RNA polymerase subunit sigma-70 and a nanobody: a design run, swap by swap

The target is RNA polymerase subunit sigma-70; the sequence shown may be one domain of it.

Target sequence: MTEKTKDFTKTKKYKSIRQDLLDQLERNGTCGEHYTDLVHDYMDLWVEKKLLSEDIRVRGVTVTYNNGGGQSGVKKNDSIQEKIRVSQQMLNILNALGIKPAQEADDDDEL

Starting nanobody: QVQLQESGGGSVQPGGSLTLSCAASGYDFNILAMGWFRQAPGKENEGVAAIVKGLGTTTYADSVKGRFTISRDNAKDTVYLRMNSLKPEDTAIYYCASFRGPPLDTSVAVYWGQGTQVTVSS

Folding the sequences together gives this model.
């Protein structure tokens, strides 16, 4: 019996984020295939972040290791540190694209 | 399915250099990293070096740090291991592997190559 694996590139969330980034570039007049390549890089990292999160969920924050059947021990799941690096690079790409990470959503802050 | 094909092995004198390559074909969206293991005669598999797909984060075994460099060419789905300052202790069959996670742990490796022999002798 084979368990199915999730392809995050087929999700509505993936497609929505990618299209939102492309739409913002067009509205800002940001031209050049290097910007489109950066969107592609961002989406690859988004998928990688999801996979790292899944590994952490499945294996936990500490993992056992085995040196080919000789020695074993416990260590921090390396996916945690890598996820932090991926998240930072995703933010760096947004900055390079001229896209703010987040804005307050309440345009009607006044009475 | 992913198929991994190693090349670049051979014989070299101590202090010499070799570059191994591993070409991947096929597709698996769950693969996060590629890397190299080696097995010397009469010894267990040892993780050598790995590179994470997205950021290119590298890890190395202590025994090869400073001598070996792992790199990748994303356009060709190819990973390279440049081995400098080779020692007789580096003699082994070198296997390319791909992983679900970044650690050099055989329990997370999903695909393996057939192996390529590296021999370091005077």
């Amino acid at each position: 019996m084979t368990e199915k694996t999730k392809d995050f590139t087929k999700t509505k969330k993936y497609k929505s984020i990618r299209q939102d980034l492309l739409d913002q570039l067009e509205r800002n007049g940001t031209c050049g295939e290097h910007y489109t390549d950066l969107v592609h890089d961002y989406m690859d990292l988004w998928v990688e972040k999801k996979l790292l999160s899944e590994d952490i969920r499945v294996r936990g924050v500490t993992v056992t290791y085995n040196n080919g059947g000789g020695q074993s021990g416990v260590k921090k799941n390396d996916s945690i540190q890598e996820k932090i690096r991926v998240s930072q690079q995703m933010l760096n790409i947004l900055n390079a694209l001229g896209i703010k990470p987040a804005q307050e959503a309440d345009d009607d802050d006044e009475l | 399915q992913v198929q991994l094909q190693e090349s670049g092995g051979g014989s070299v004198q101590p202090g010499g250099s070799l570059t191994l390559s591993c070409a991947a074909s096929g597709y698996d969206f769950n693969i996060l990293a590629m890397g190299w293991f080696r097995q010397a005669p009469g010894k267990e598999n040892e993780g050598v070096a790995a590179i994470v797909k997205g950021l290119g984060t590298t890890t190395y075994a202590d025994s090869v740090k400073g001598r070996f460099t792992i790199s990748r060419d994303n356009a060709k789905d190819t990973v390279y291991l440049r081995m400098n300052s080779l020692k007789p202790e580096d003699t082994a069959i070198y296997y390319c592997a791909s992983f679900r996670g970044p650690p050099l742990d055989t329990s997370v490796a999903v695909y393996w190559g057939q192996g390529t022999q590296v021999t370091v002798s005077s």

Residues are numbered sequentially along each chain as shown, not by an antibody scheme. Every structure and every verdict on binding here was computed, and nothing was measured.

1. The first candidate carried G54M + L55F, neighboring swaps in CDR2. G54 only skirted the target's L45 and E48, while L55 packed against the target's L45, R85, V86 and Q89. G54M + L55F likely made the binder much looser than the starting design, which remained the best design so far. The model found no dependable placement for either new side chain, so there were no new contacts to read. One possibility is that the bulkier, aromatic F55 fit poorly where leucine had been, but the two swaps cannot be separated.

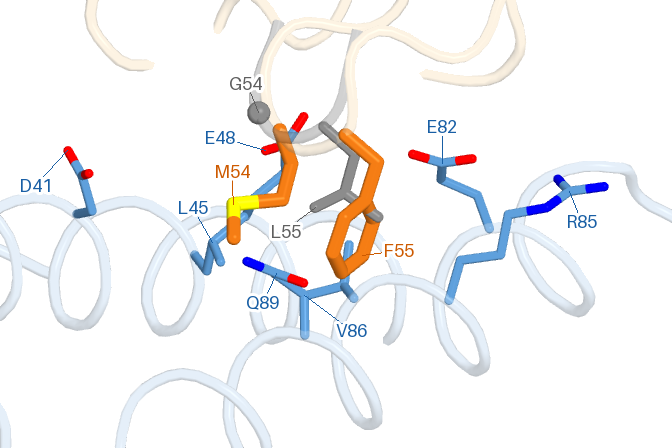
Close-up of L55F and G54M laid onto the earlier design's pose, with the old side chains gray, the new ones orange, and the target's D41, L45, E48, E82, R85, V86 and Q89 blue. Dashes in these pictures mark polar contacts in a single prediction; some don't hold up in repeat predictions, and the text doesn't count them.

2. The next candidate combined G54E in CDR2 with D105L in CDR3. G54 again sat at the edge of the target's L45 and E48, and D105 came only loosely near the target's T64. Our model suggested that G54E + D105L strongly hindered recognition of the target, so neither swap was kept. Again the predicted complex was too uncertain to give contacts. A possible contributor is charge, since E54 would bring a negative side chain toward the target's acidic E48.

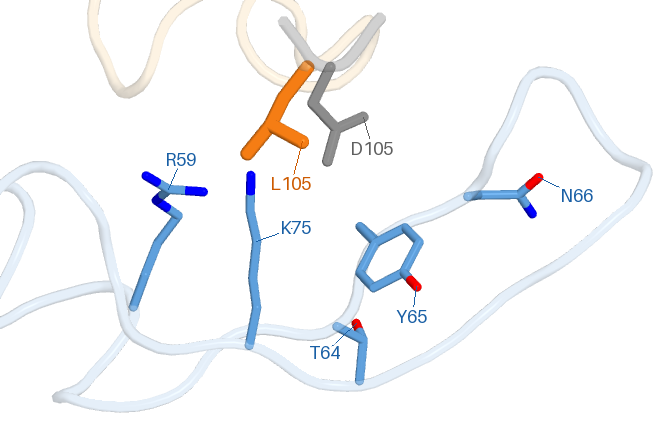
Close-up of D105L laid onto the earlier design's pose, with the target's R59, T64, Y65, N66 and K75.

3. This candidate paired L32I in CDR1 with G54L in CDR2. L32 packed on the target's L51 and L52, and G54 had little more than a passing approach to the target's L45 and E48. Under L32I + G54L, predicted affinity for the target went up, and both swaps were carried forward. I32 kept the two leucines and added the target's E48, while L54 packed on the target's D44, L45 and E48. The likely reason is added nonpolar surface, since glycine has no side chain to offer, though the pair was tested only together.

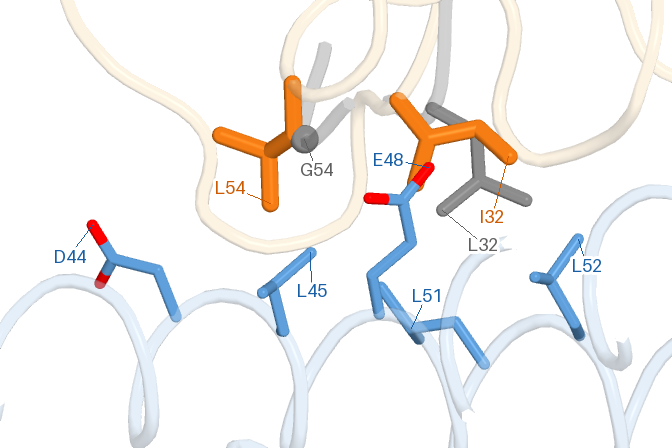
Close-up of L32I and G54L, with the target's D44, L45, E48, L51 and L52.

4. Both swaps in this candidate, G101A + S107E, fell in CDR3. G101 had no steady contact with the target, and S107 was only marginally near the target's R59. G101A + S107E against the target: favorable, by prediction, and both were carried forward. A101 now packed on the target's D55, and E107 lay loosely near the target's R59 and T64. Elsewhere, the binder's F29 reached the target's L51, its E44 hydrogen-bonded to the backbone of the target's G70, and its R100 formed a salt bridge with the target's D55. E107's negative charge near the basic R59 may have helped, but nothing here separates it from G101A.

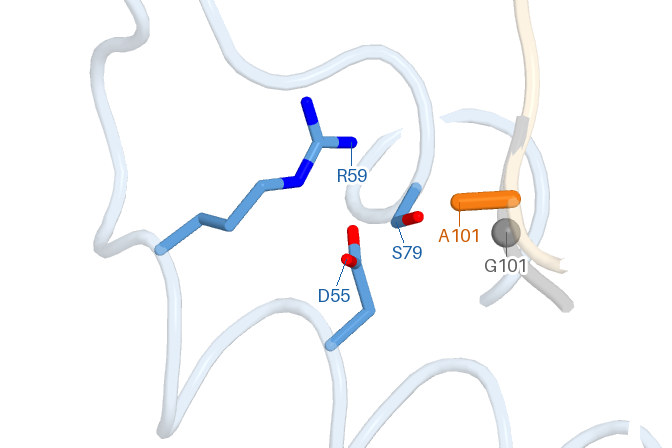
Close-up of G101A, with the target's D55, R59 and S79.

5. Here I32K in CDR1 was joined to T57Y in CDR2. I32 packed on the target's L51 and L52, and T57 made a hydrogen bond to the target's E82. The outcome for I32K + T57Y: a binder likely much looser than the best design so far, which stood unchanged. No trustworthy pose emerged for the new residues. A plausible reason is that K32 set a charge against two nonpolar leucines, although T57Y may have done as much harm or more.

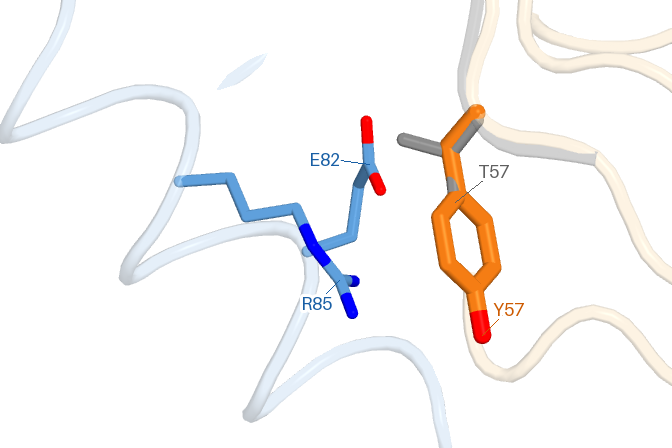
Close-up of T57Y laid onto the earlier design's pose, with the target's E82 and R85.

6. The candidate F29Q + P102K changed CDR1 and CDR3 at once. F29 packed on the target's T5, K6, D7 and L51; P102 packed on the target's L52, D78, S79 and E82. The F29Q + P102K candidate was predicted to bind the target much worse, and both swaps were dropped. Q29 held on to D7 alone, and K102 to D78 and E82. The binder's N30 picked up L51, but its E44 lost the hydrogen bond to the backbone of G70. The likely cause is lost nonpolar contact, which lysine's charge near two acidic target residues did not make up for.

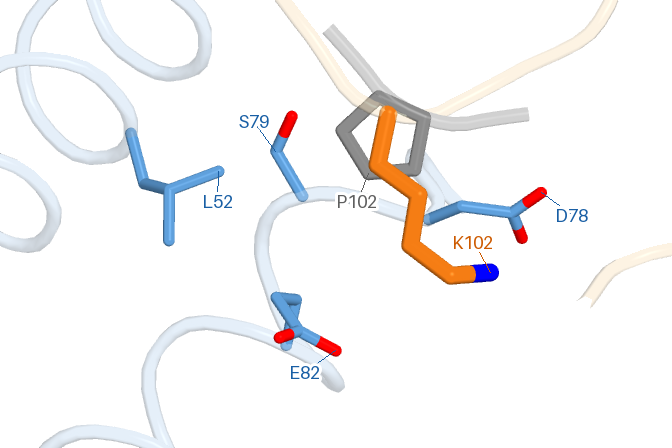
Close-up of P102K, with the target's L52, D78, S79 and E82.

7. L55F returned, this time with P103N in CDR3. L55 packed on the target's L45, R85, V86 and Q89, and P103 packed on the target's D78. L55F + P103N likely made the binder looser than the best design so far, so the earlier residues stayed. F55 kept R85 and Q89 but lost L45 and V86. N103 stayed packed on D78 and hydrogen-bonded to both R59 and D78; the binder's E46 gained G69 while its E44 lost the G70 backbone. Losing nonpolar contact with L45 and V86 may have cost more than the new polar contacts returned.

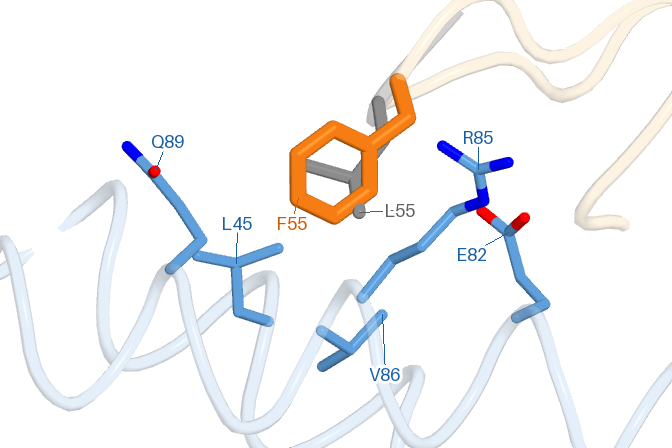
Close-up of L55F, with the target's L45, E82, R85, V86 and Q89.

8. This candidate made two CDR2 swaps, V52R + L55N. V52 packed on the target's E82, and L55 on the target's L45, R85, V86 and Q89. Our model suggested that V52R + L55N badly hindered recognition of the target, and neither was retained. The predicted arrangement was too unsure to assign contacts to R52 or N55. The probable reason is polarity, as two nonpolar side chains gave way to polar ones, but the share owed to each is unknown.

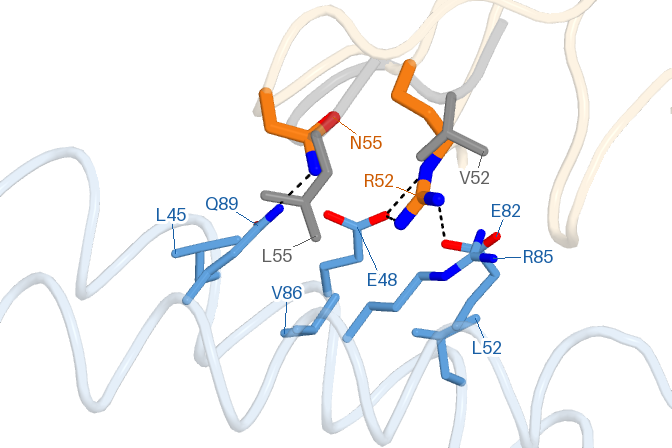
Close-up of L55N and V52R, with the target's L45, E48, L52, E82, R85, V86 and Q89.

9. R100Y, in CDR3, was tried alone. R100 formed a salt bridge with the target's D55 but also sat close to the target's R59, which has the same charge. Under R100Y, predicted affinity for the target held steady, and R100 was kept. Y100 came only loosely near the target's T2; the binder's N30 gained a hydrogen bond to T5, and its E44 lost the one to the G70 backbone. Attraction to D55 and repulsion from R59 may have roughly cancelled, leaving little to lose.

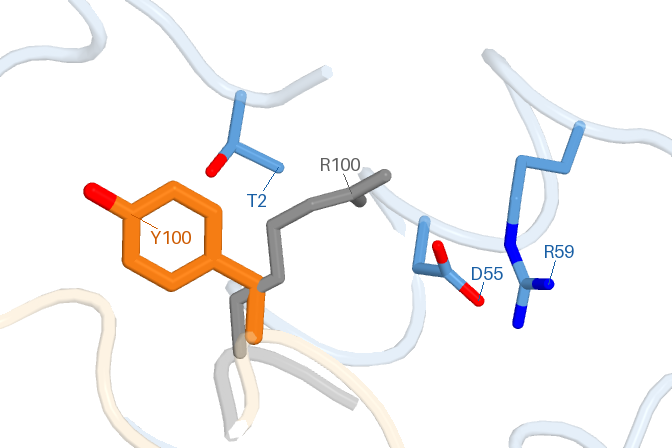
Close-up of R100Y, with the target's T2, D55 and R59.

10. The next candidate was V52K + L54Y, both in CDR2. V52 packed on the target's E82, and L54 on the target's D44, L45 and E48. V52K + L54Y against the target: strongly unfavorable, as modelled, and the best design so far was left alone. The model could not place either new side chain with confidence. Lysine's charge might have been expected to suit E82, so the cause stays open; the larger Y54 may have crowded its surroundings.

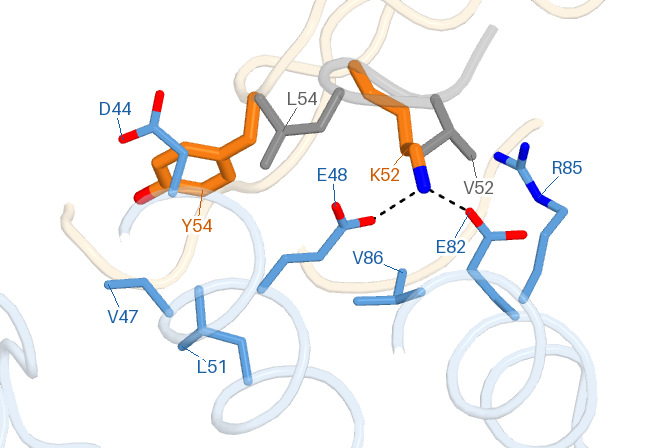
Close-up of L54Y and V52K, with the target's D44, V47, E48, L51, E82, R85 and V86.

11. P103G was a single swap in CDR3, where P103 packed on the target's D78. The outcome for P103G: a binder likely tighter than the best design so far, and G103 was carried forward. G103 merely approached D78, and the binder also lost F29's contact with L51 and E44's hydrogen bond to the G70 backbone. The contacts therefore do not explain the gain. Glycine's small size may have let the loop settle more easily, but that is a guess.

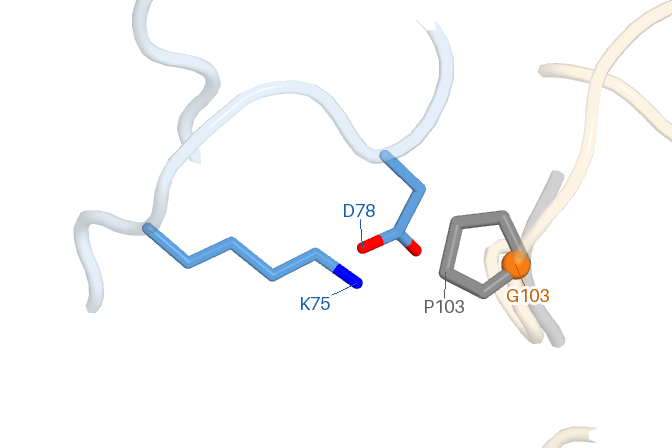
Close-up of P103G, with the target's K75 and D78.

12. This candidate joined L54I to T57P in CDR2. L54 packed on the target's D44, L45 and E48, and T57 hydrogen-bonded to the target's E82. The L54I + T57P candidate was predicted to bind the target worse, and both swaps were set aside. I54 kept all three of its predecessor's neighbors. P57 packed on E82 and R85 but made no hydrogen bond. With position 54 so little changed, the lost hydrogen bond is the likelier cause, since proline's side chain has no polar group to replace it.

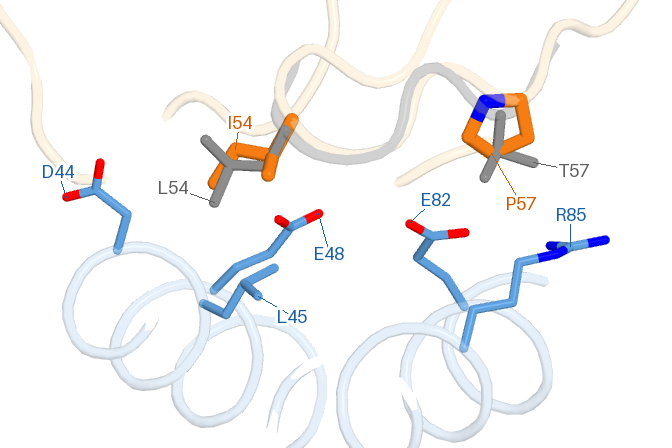
Close-up of L54I and T57P, with the target's D44, L45, E48, E82 and R85.

13. I32V in CDR1 was combined with R100Y in CDR3. I32 packed on the target's E48, L51 and L52. R100 packed on the target's M1 and bridged to D55, again close to the like-charged R59. I32V + R100Y likely made the binder neither tighter nor looser, and the best design so far was unchanged. V32 kept E48 and L51 but let go of L52, while Y100 had only slight contact with D55 and R59. Valine is a little smaller than isoleucine but just as nonpolar, which probably explains why it was tolerated.

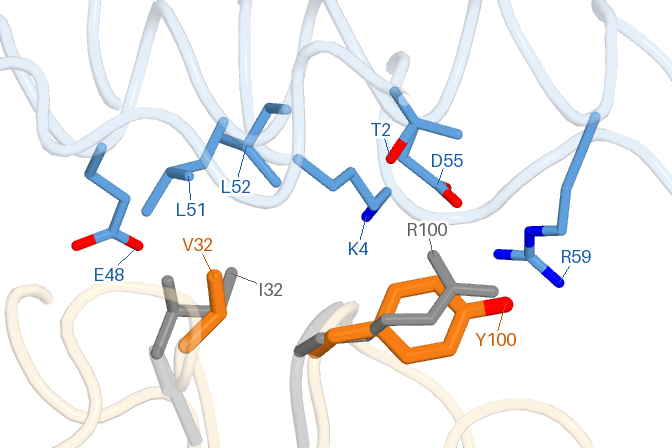
Close-up of I32V and R100Y, with the target's T2, K4, E48, L51, L52, D55 and R59.

14. Two CDR3 swaps came next, R100K + D105S. R100 had the same contacts with the target's M1, D55 and R59 as before, and D105 was loosely near the target's R59, T64 and Y65. Our model suggested that R100K + D105S did not affect recognition of the target, so neither was adopted. K100 found no steady partner, and S105 stayed near R59 and T64. The binder's E46 packed on G68, and its E107 packed on R59 and formed a salt bridge with it. That bridge may have compensated for the negative charge lost at position 105.

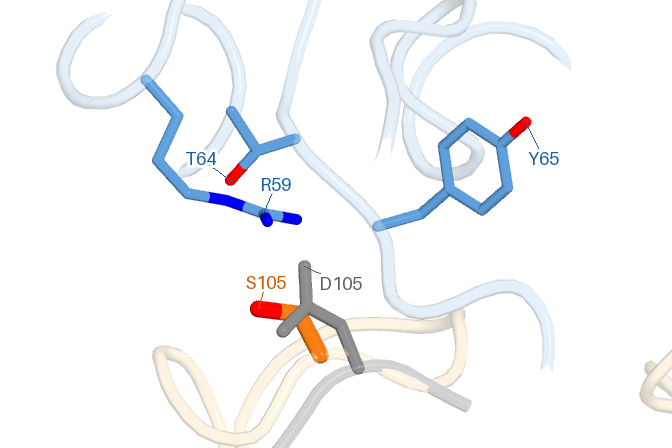
Close-up of D105S, with the target's R59, T64 and Y65.

15. T57G tested one CDR2 position alone. T57 made a hydrogen bond to the target's E82. Under T57G, predicted affinity for the target went down, and T57 was kept. G57 had no steady contact with the target. Glycine has no side chain with which to replace the bond, and because nothing else was swapped, the loss can be assigned to this position.

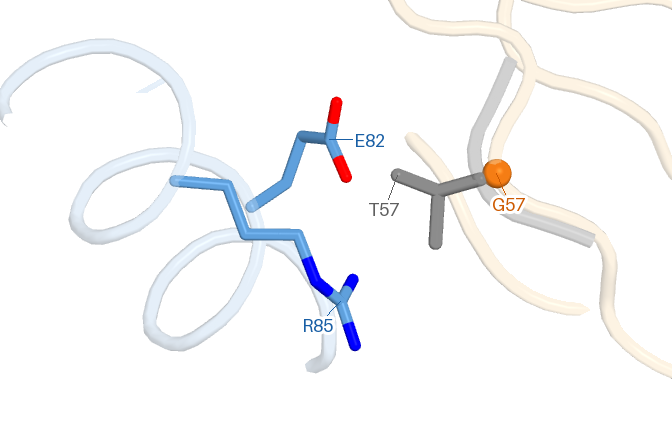
Close-up of T57G, with the target's E82 and R85.

16. L54Q, also in CDR2, was another single swap. L54 packed on the target's D44, L45 and E48. L54Q against the target: no effect, by prediction, and L54 stayed. Q54 still packed on L45 and E48, gave up D44, and made a hydrogen bond to E48 through its own backbone. Glutamine is uncharged and long enough to keep most of the old contact, which probably accounts for the even result.

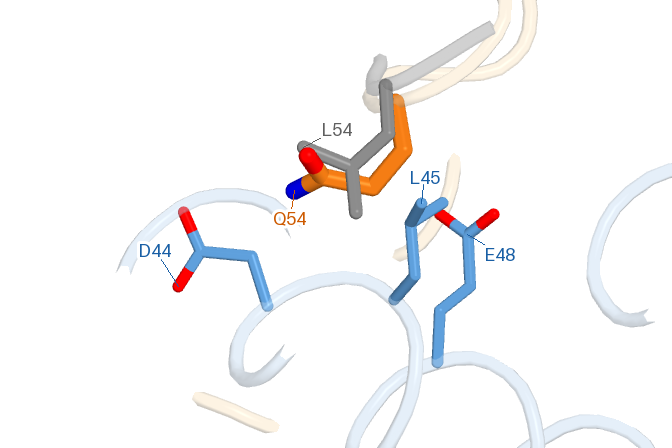
Close-up of L54Q, with the target's D44, L45 and E48.

17. This candidate changed CDR3 at two places, R100L + T106L. R100 packed on the target's M1 and bridged to D55 near the like-charged R59, whereas T106 had no steady contact. The outcome for R100L + T106L: a binder likely tighter than the best design so far, and both were carried forward. L100 touched nothing steadily. L106 packed on the target's N67 and formed a backbone-to-backbone hydrogen bond with N66. The binder's L104 also packed on N67, its D105 packed on Y65, and G47's backbone hydrogen-bonded to Q71, while A101 lost D55. The new contacts around L106 are the likelier source of the gain, though T106L was never tried alone.

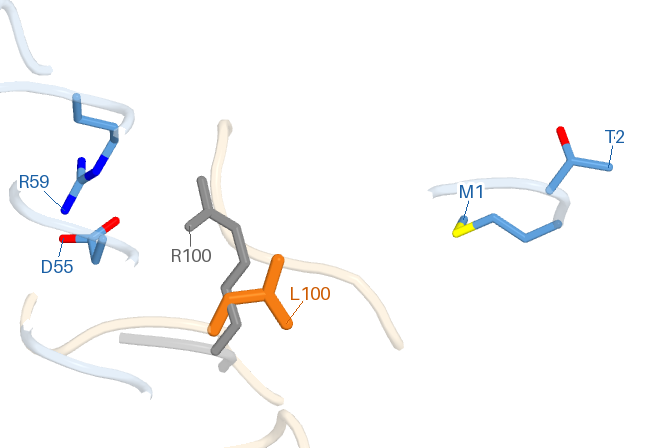
Close-up of R100L, with the target's M1, T2, D55 and R59.

18. N30F in CDR1 was paired with L55K in CDR2. N30 was only lightly in touch with the target's T5 and L51, and L55 packed on the target's L45, R85, V86 and Q89. The N30F + L55K candidate was predicted to bind the target much worse, and both swaps were rejected. No reliable contacts could be drawn for F30 or K55. A likely factor is that K55 placed a positive charge near the target's basic R85, though N30F may have contributed.

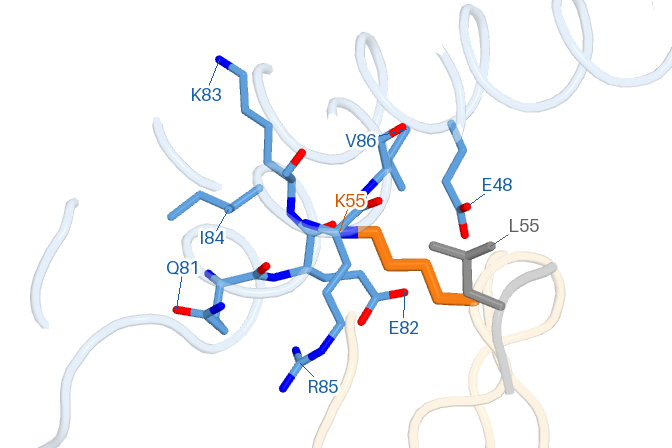
Close-up of L55K laid onto the earlier design's pose, with the target's E48, Q81, E82, K83, I84, R85 and V86.

19. P102S was tried alone in CDR3. P102 packed on the target's L52, D78, S79 and E82. P102S likely made the binder looser than the best design so far, so P102 stayed. S102 kept D78 and E82 but lost L52 and S79. A101 regained D55 and D105 bridged to K75, yet F29 lost T5, and the backbone-to-backbone hydrogen bonds from N45 to G69 and from G47 to N67 disappeared. Serine is smaller and more polar than proline, which probably weakened the packing.

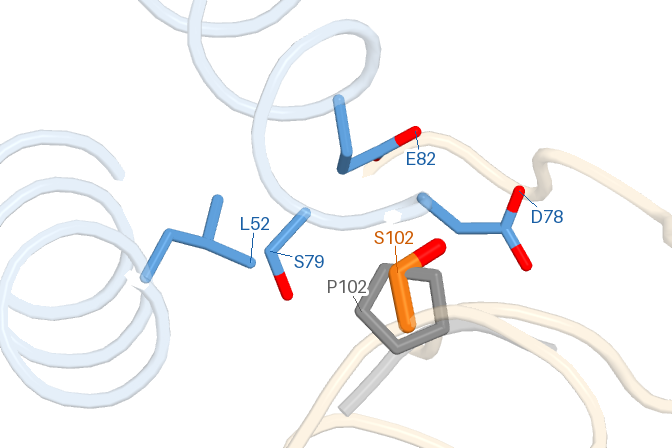
Close-up of P102S, with the target's L52, D78, S79 and E82.

The overall best was the design that took up R100L + T106L. It carries L32I, G54L, G101A, S107E, P103G, R100L and T106L, and is predicted to bind far better than the starting nanobody.

Final nanobody: QVQLQESGGGSVQPGGSLTLSCAASGYDFNIIAMGWFRQAPGKENEGVAAIVKLLGTTTYADSVKGRFTISRDNAKDTVYLRMNSLKPEDTAIYYCASFLAPGLDLEVAVYWGQGTQVTVSS

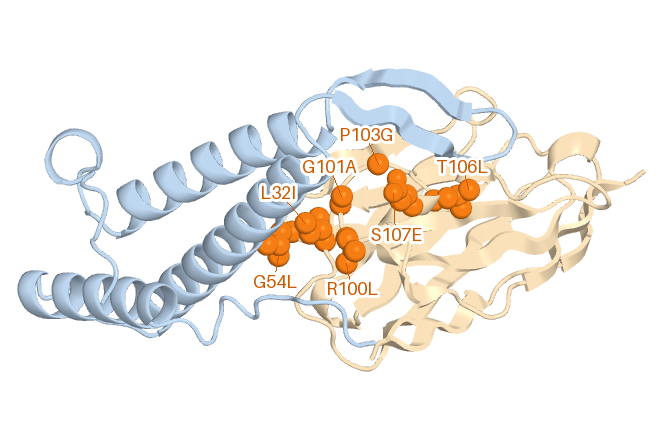
The whole final complex, with the target pale blue, the binder pale orange, and the side chains that differ from the start shown as orange spheres.

What the predictions favor for this target is a mostly nonpolar surface, with a few polar contacts at set places. Position 32 wants a mid-sized nonpolar side chain against the target's L51 and L52: isoleucine and valine both served, while the candidate with lysine failed. Position 55 seems to want leucine, among the target's L45, R85, V86 and Q89. Every candidate that replaced it lost ground, though always alongside another swap. V52, against E82, carries the same caution, since both candidates that put a positive charge there did badly.

Position 54 is more forgiving. Leucine and glutamine were predicted to be equivalent, but candidates bringing in glutamate, methionine or tyrosine fared badly in company with other swaps. T57 should keep its hydrogen bond to E82, as T57G showed on its own. P102 is best left as proline, packed on L52, D78, S79 and E82, whereas its neighbor at 103 is better as glycine. F29 probably matters for its nonpolar contact with the target's T5, K6 and D7, but it was changed only together with P102.

Along the target's strand residues N66 and N67, leucine at 106 looks useful, with its partner swap never ruled out. A salt bridge from position 100 to D55 is not worth protecting, because losing it cost nothing in any candidate. The things to avoid are charge in the nonpolar contacts at 32 and 55, any replacement at 57 that gives up the hydrogen bond, and polar substitutes for P102.